A nanobody against a DUF4440 domain protein

A methionine on a helix stands out at this site on the target, a DUF4440 domain-containing protein from unclassified Nitrososphaerota. Around it lie a loop with adjacent prolines and strands bearing both hydrophobic and charged side chains.

Target sequence: MPAEGAGVMDAVRAYLEAGKSRDFAALRSMHSADPAFSSFSDVPPYGMHDAETTSVLEEMRLAAISDYGYRVSDERVMVRGEMAVAAFTLEQSGMLVDNKTFSGESVTTVSRATFVLVREGTWKVAHMHVSRVPG

Starting nanobody: QVKLEESGGGLVQAGRSLRLSCAASEHTFSNSFMGWFRQAPGKERESVAVISWTGNYTSYADSVKGRFTISRDNAKKTLYLQMNSLKPEDTAVYYCAAFRFYRRPDGSWGQGTQVTVSS

Modelled complex:
């Protein structure tokens, strides 16, 4: 992978790692400042979301799962000037804890993910599309 | 199997108010968030308002901001939508929905309640 593409995937992994660490300030700082930011989430509601809604949904879903982990595979990166597209398989795992029963359920999901990034000093996420693999 | 049940719809004159309710008749009221959605004839279903499990986060469609208020009473397992200053363009079937992260099925929907706003 060319050096530019490695830097893009480093930004993608930094974004996912900020989520794993529940560093929500870092997550928000990694979003493009462009008001046209958008996302499609692999959790409901499934419509297109602006940056504020994306952040809130990420914070809620990450708070709902303990021991969150992720794996990125099958990555492909295209860089065109100050824009990049990163496509990858995203496996996410963790434990869902029911506060009423204090029981946990292990879960694993596999999704297809596309991040569009723009350079605003560093690589920032401008669009995310994450769709769960059917079945 | 009915998980969510809407009520409170009806025919109302423009400028007036309605309050919709959604009862969780066979489910715990513990989903990550709930929302109100609507579908007018010939249009796609759209989000109206969303509220988090704790009630600390709310989001509204631009077309209803300042006029509609979403709320929930977790003890009564009831979701509400207060709809003020109704307009004819608010005419739609309104659906209550509850969503779960990382579980299947990841969403439950009510059957809908008709709201018709006359000029």

All structures and outcomes here come from computation, with nothing measured by experiment. Residues are numbered sequentially along each chain, without an antibody numbering scheme. Each step makes swaps in the nanobody and is compared with the best design so far, called the reference.

1. Q: What does F33A in CDR1 do?

A: Predicted binding is weaker. The binder's Phe33 rests on the target's Leu57 and Met60, and with alanine no reliable pose emerges. A methyl group is probably too small to cover this hydrophobic patch. The starting design remains the reference.

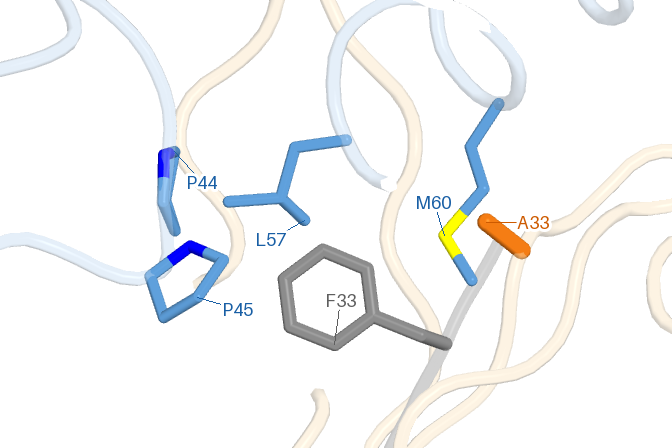
F33A near the target's Leu57 and Met60, with the old side chain gray, the new one orange and target residues blue. The close-ups each come from a single predicted structure, whose polar contacts are dashed; the text follows the consensus of the predictions, so the two can differ.

2. Q: What comes of Y57L in CDR2 with F99E in CDR3?

A: Computed binding goes down, and the swaps are dropped. The binder's Tyr57 lies against the target's Met60, and its Phe99 against Pro44. The variant cannot be placed with confidence. A charge may suit the proline surface poorly, but either swap could be responsible.

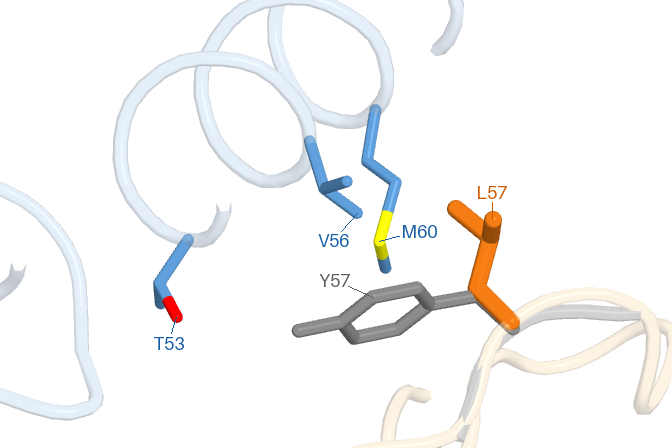
Y57L laid onto the earlier pose, near the target's Thr53, Val56 and Met60.

3. Q: How do F33L, Y57L and Y102D fare together?

A: Predicted affinity is lower, so the reference stays. In CDR3, Tyr102 hydrogen-bonds to the target's Arg61 and nestles among Ile65, Leu96, Val107 and Thr109. Aspartate seems ill suited to such nonpolar surroundings, but the rings over the target's Met60 go too, and no dependable pose separates the effects.

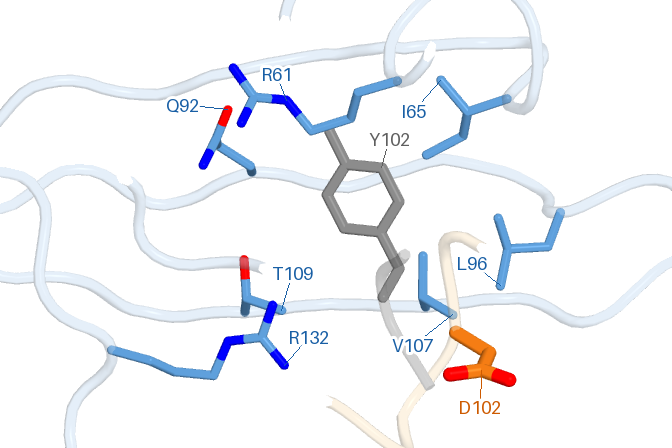
Y102D with the target's Arg61, Ile65, Leu96, Val107 and Thr109.

4. Q: What happens with F99W, F101P and R104P in CDR3?

A: Predicted binding is stronger, and this becomes the reference. The binder's Trp99 keeps the contact with the target's Pro44 and adds a hydrogen bond to its backbone. Pro101 retains only the target's Arg61, giving up Val43 and Met60. Pro104 meets the target's Val43 and Arg132, removing a close approach between arginines.

The pose shifts, and the binder's Arg100 gains a salt bridge to the target's Glu105. Less repulsion and a stiffer loop may both help, but no swap is isolated.

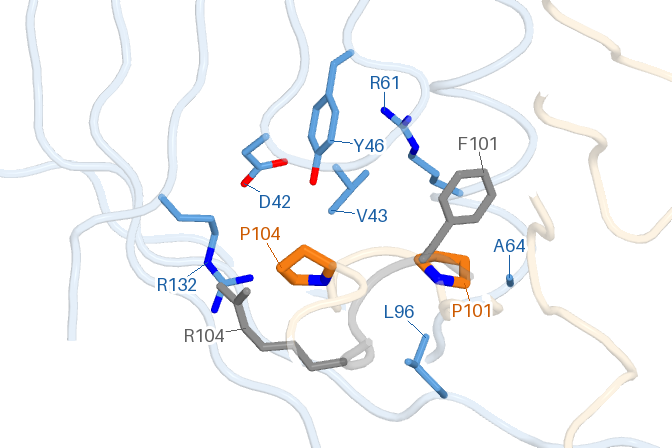
F101P and R104P among the target's Val43, Arg61 and Arg132.

5. Q: What about Y57R, W99F and Y102W?

A: Predicted affinity is about the same, and the reference is unchanged. In a shifted pose, the binder's Arg57 pairs with the target's Glu59 but also nears its Arg28. Phe99 lacks the hydrogen bond to the target's Pro44, while Trp102 makes one to the backbone of Arg61. Gains and losses may cancel.

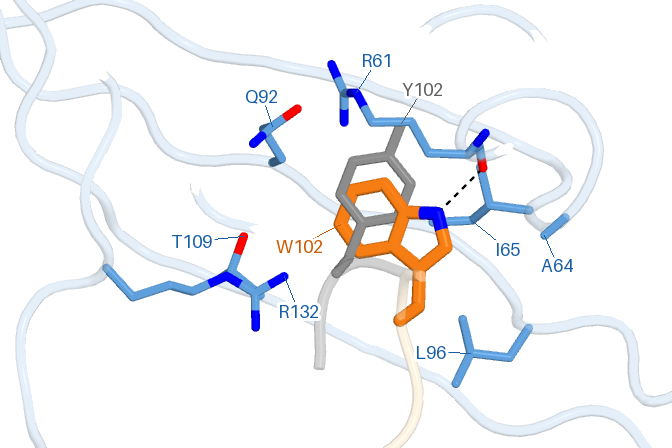
Y102W beside the target's Arg61, Ala64, Ile65, Gln92 and Leu96.

6. Q: What is the effect of P101D?

A: Computed binding goes down sharply, and proline stays. The binder's Pro101 leans on the target's Arg61, which might seem to invite an acid, yet the variant has no trustworthy pose. Aspartate may be costly to bury here, or may loosen the loop.

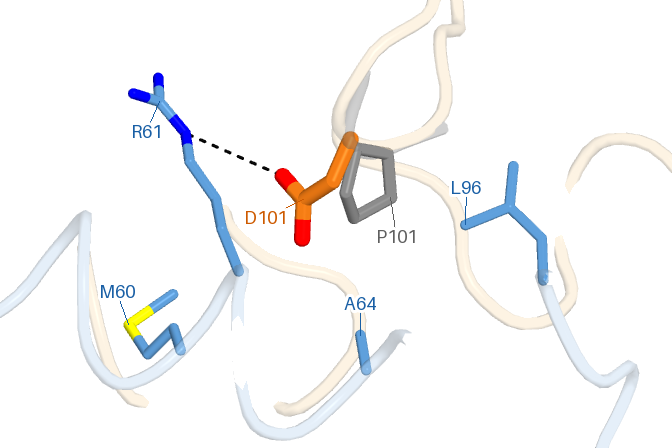
P101D near the target's Met60, Arg61, Ala64 and Leu96.

7. Q: What does G107E in CDR3 change?

A: Predicted affinity is higher, and the swap joins the reference. The binder's Gly107 has no lasting contact, whereas glutamate lies against the target's Pro44 and Tyr46 and hydrogen-bonds to the tyrosine. That added reach probably explains the gain, perhaps aided by a new contact between framework Phe37 and the target's Pro45.

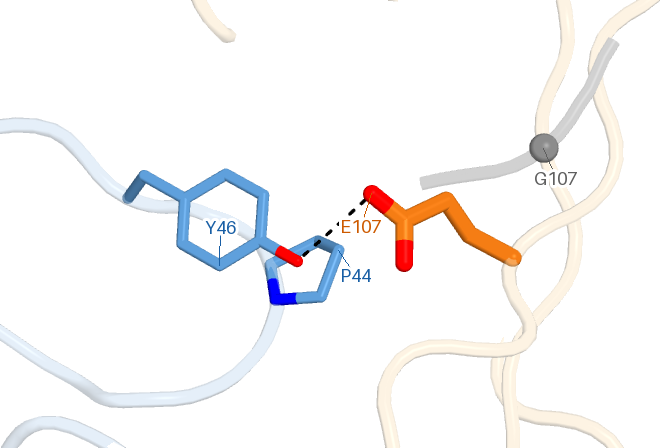
G107E by the target's Pro44 and Tyr46, with the old binder laid onto the new pose.

8. Q: And N31K in CDR1?

A: Predicted binding is essentially unchanged, so asparagine stays. The binder's Asn31 sits against the target's Asp98, while lysine only grazes Asp98 and Ser103. Despite the opposite charges, no salt bridge appears.

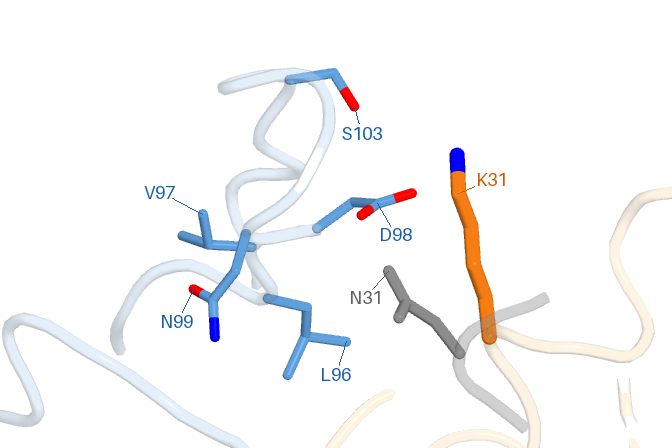
N31K near the target's Asp98, Asn99 and Ser103.

9. Q: What follows from F33Y, W99V and R103V?

A: Predicted affinity is far lower, and none is kept. In the reference, the binder's Phe33 covers the target's Met60, Arg61 and Ala64, Trp99 bonds to the backbone of Pro44, and Arg103 pairs with the target's Glu105. Valine side chains can supply neither polar link, but with no credible pose the cause stays uncertain.

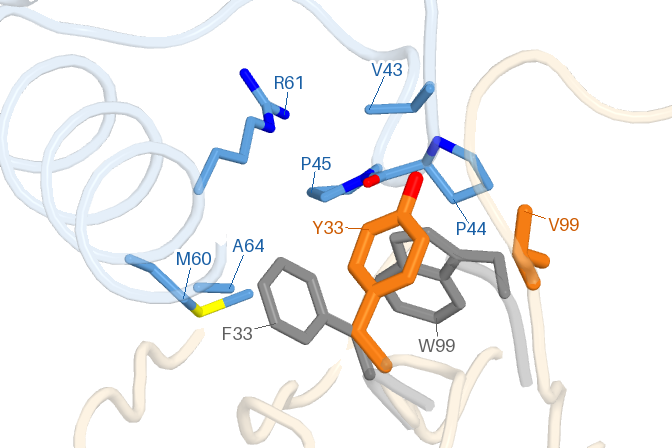
F33Y and W99V laid onto the earlier pose, near the target's Pro44, Met60, Arg61 and Ala64.

10. Q: How does V50I in CDR2 turn out?

A: Predicted binding is much weaker, and valine stays. The binder's Val50 touches the target's Pro45, whereas isoleucine meets Met60. The binder's Tyr57 also loses contact with the target's Glu59 and Ala63. The extra carbon may crowd the interface, though the contacts hardly explain so large a drop.

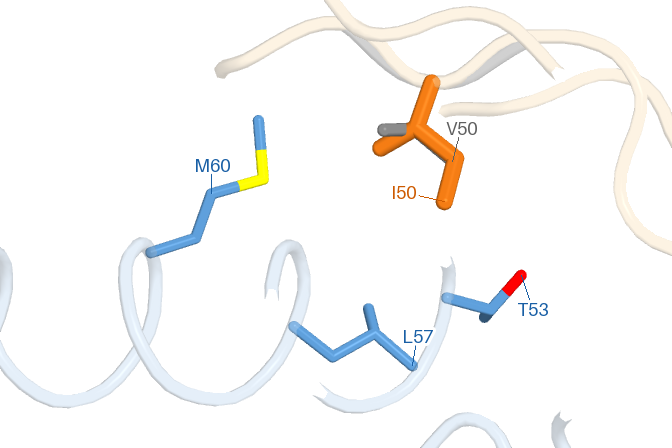
V50I near the target's Thr53, Leu57 and Met60, with the old binder laid onto the new pose.

11. Q: What does R103K in CDR3 do?

A: Computed binding goes up, giving a new reference. Like arginine, lysine pairs with the target's Glu105 and touches Val107. It trades a backbone hydrogen bond to the target's Arg132 for contact with Leu96, so its slimmer tip may fit these strands better. The binder's Asn31 also gains a hydrogen bond to the target's Asn99 backbone.

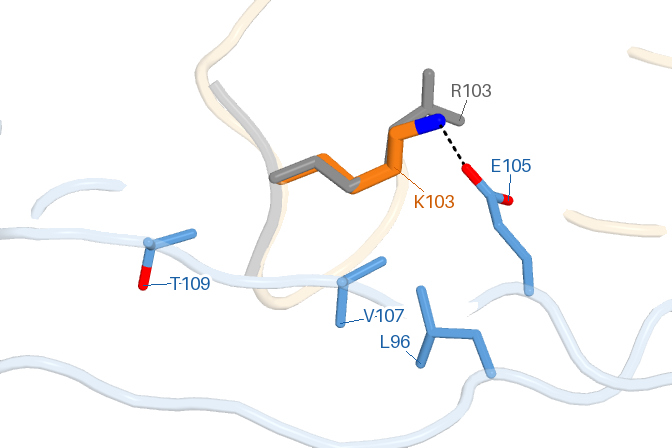
R103K with the target's Leu96, Glu105 and Val107.

12. Q: What results from Y57I, S59R and P105E?

A: Predicted binding is stronger, and all three carry forward. The binder's Ser59 only brushes the helix, but Arg59 lies along the target's Glu52, Thr53 and Val56, hydrogen-bonds to Thr53 and forms a salt bridge with Asp50. Ile57 keeps the target's Glu59 and Met60 but loses Ala63. The binder's Glu105 gives up proline's contact with the target's Arg132. Arginine on an acidic patch is a plausible source of the gain, though it is not tested alone.

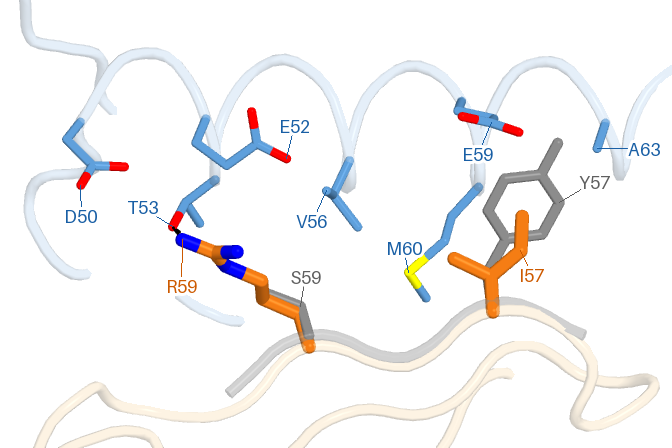
Y57I and S59R along the target's Asp50, Glu52, Thr53, Val56, Glu59 and Met60.

13. Q: How do R100L, Y102F and P104S work out in CDR3?

A: Computed binding goes down steeply, and the reference stands. The binder's Leu100 touches the target's Leu96 but cannot form arginine's salt bridge to Glu105. Phe102 keeps tyrosine's neighbors, and Ser104 hydrogen-bonds to the target's Arg132. Lost charge or loop rigidity could matter, but the contacts leave the size of the fall unexplained.

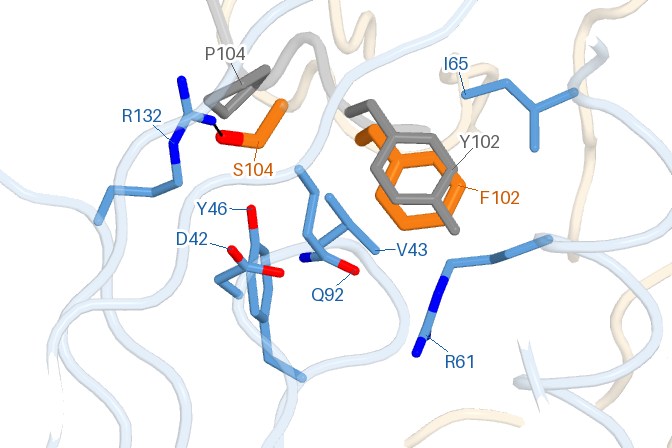
Y102F and P104S near the target's Val43, Arg61, Ile65, Gln92 and Arg132.

14. Q: What happens with W53T in CDR2 and Y102L in CDR3?

A: Predicted affinity is higher, and the pair enters the reference. The binder's Trp53 rests on the target's Ala64, while threonine merely skims Asn99. Leu102 keeps the target's Ile65 and Gln92, exchanging Arg61 and Tyr68 for Ser93, Val107 and Thr109. The binder's Ser30 and Asn31 gain hydrogen bonds to the target's loop at Asp98 and Asn99.

Smaller side chains may let the binder settle differently, though neither swap can be credited alone. The binder's Arg100 loses its salt bridge, so that link appears dispensable here.

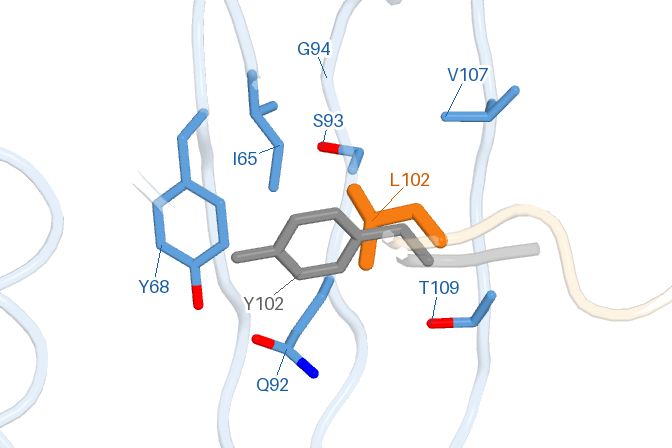
Y102L among the target's Ile65, Gln92, Ser93, Val107 and Thr109.

15. Q: What does H27Q in CDR1 do?

A: Computed binding holds about level, and histidine stays. The binder's His27 scarcely reaches the target's Lys100, and glutamine finds no consistent partner. This peripheral position probably contributes little.

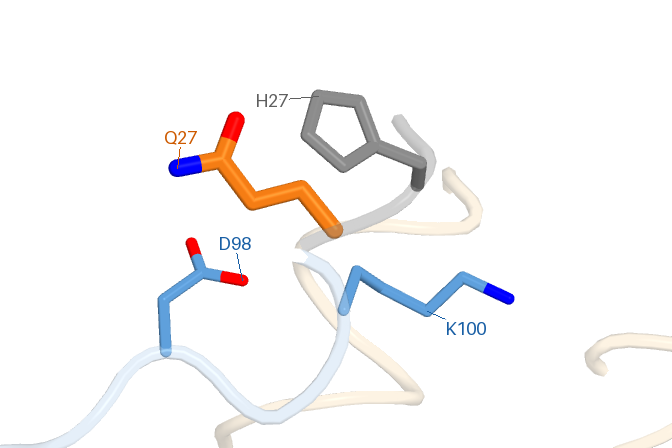
H27Q near the target's Asp98 and Lys100.

16. Q: What is the effect of I57Y in CDR2?

A: Predicted affinity barely moves, so isoleucine stays. Either side chain lies against the target's Glu59 and Met60, suggesting that both cover this spot adequately.

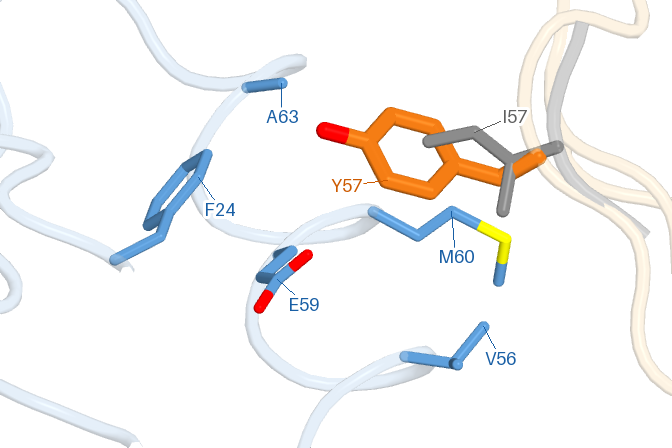
I57Y beside the target's Val56, Glu59, Met60 and Ala63.

The best design is the one from step 14, with a confidently modelled interface and far stronger predicted binding than the start. It carries W53T, Y57I, S59R, F99W, F101P, Y102L, K103 from the R103K swap, R104P, P105E and G107E.

Final nanobody: QVKLEESGGGLVQAGRSLRLSCAASEHTFSNSFMGWFRQAPGKERESVAVISTTGNITRYADSVKGRFTISRDNAKKTLYLQMNSLKPEDTAVYYCAAWRPLKPEDESWGQGTQVTVSS

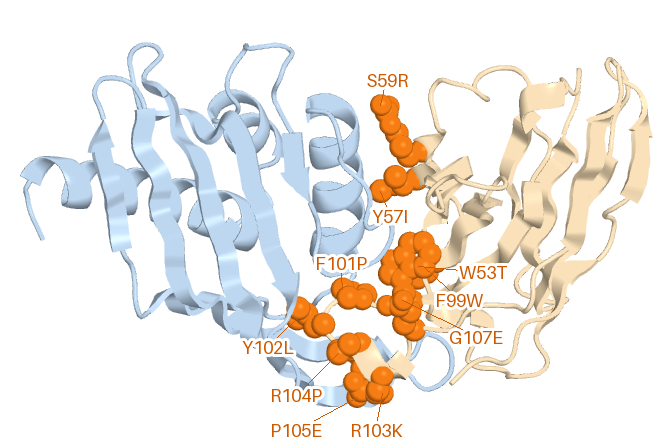
The final complex, with the target pale blue, the binder pale orange and side chains that differ from the start as orange spheres.

What does this target want from a binder? The predictions favor hydrophobic cover around its Met60, from the binder's Phe33 and either isoleucine or tyrosine at 57. Against the target's Pro44, Pro45 and Tyr46, they favor Trp99, a compact Val50 and a hydrogen-bonding Glu107. Along the target's strands, they favor a nonpolar Leu102 and a Lys103 that reaches the target's Glu105. The binder's Arg59 facing the target's Asp50 and its prolines at 101 and 104 also feature, although they arrive in combined swaps, as do Trp99 and Leu102.

The predictions argue against alanine at binder position 33, isoleucine at 50 and aspartate at 101. Acids at 99 and 102 also look risky, on the less certain evidence of combined swaps.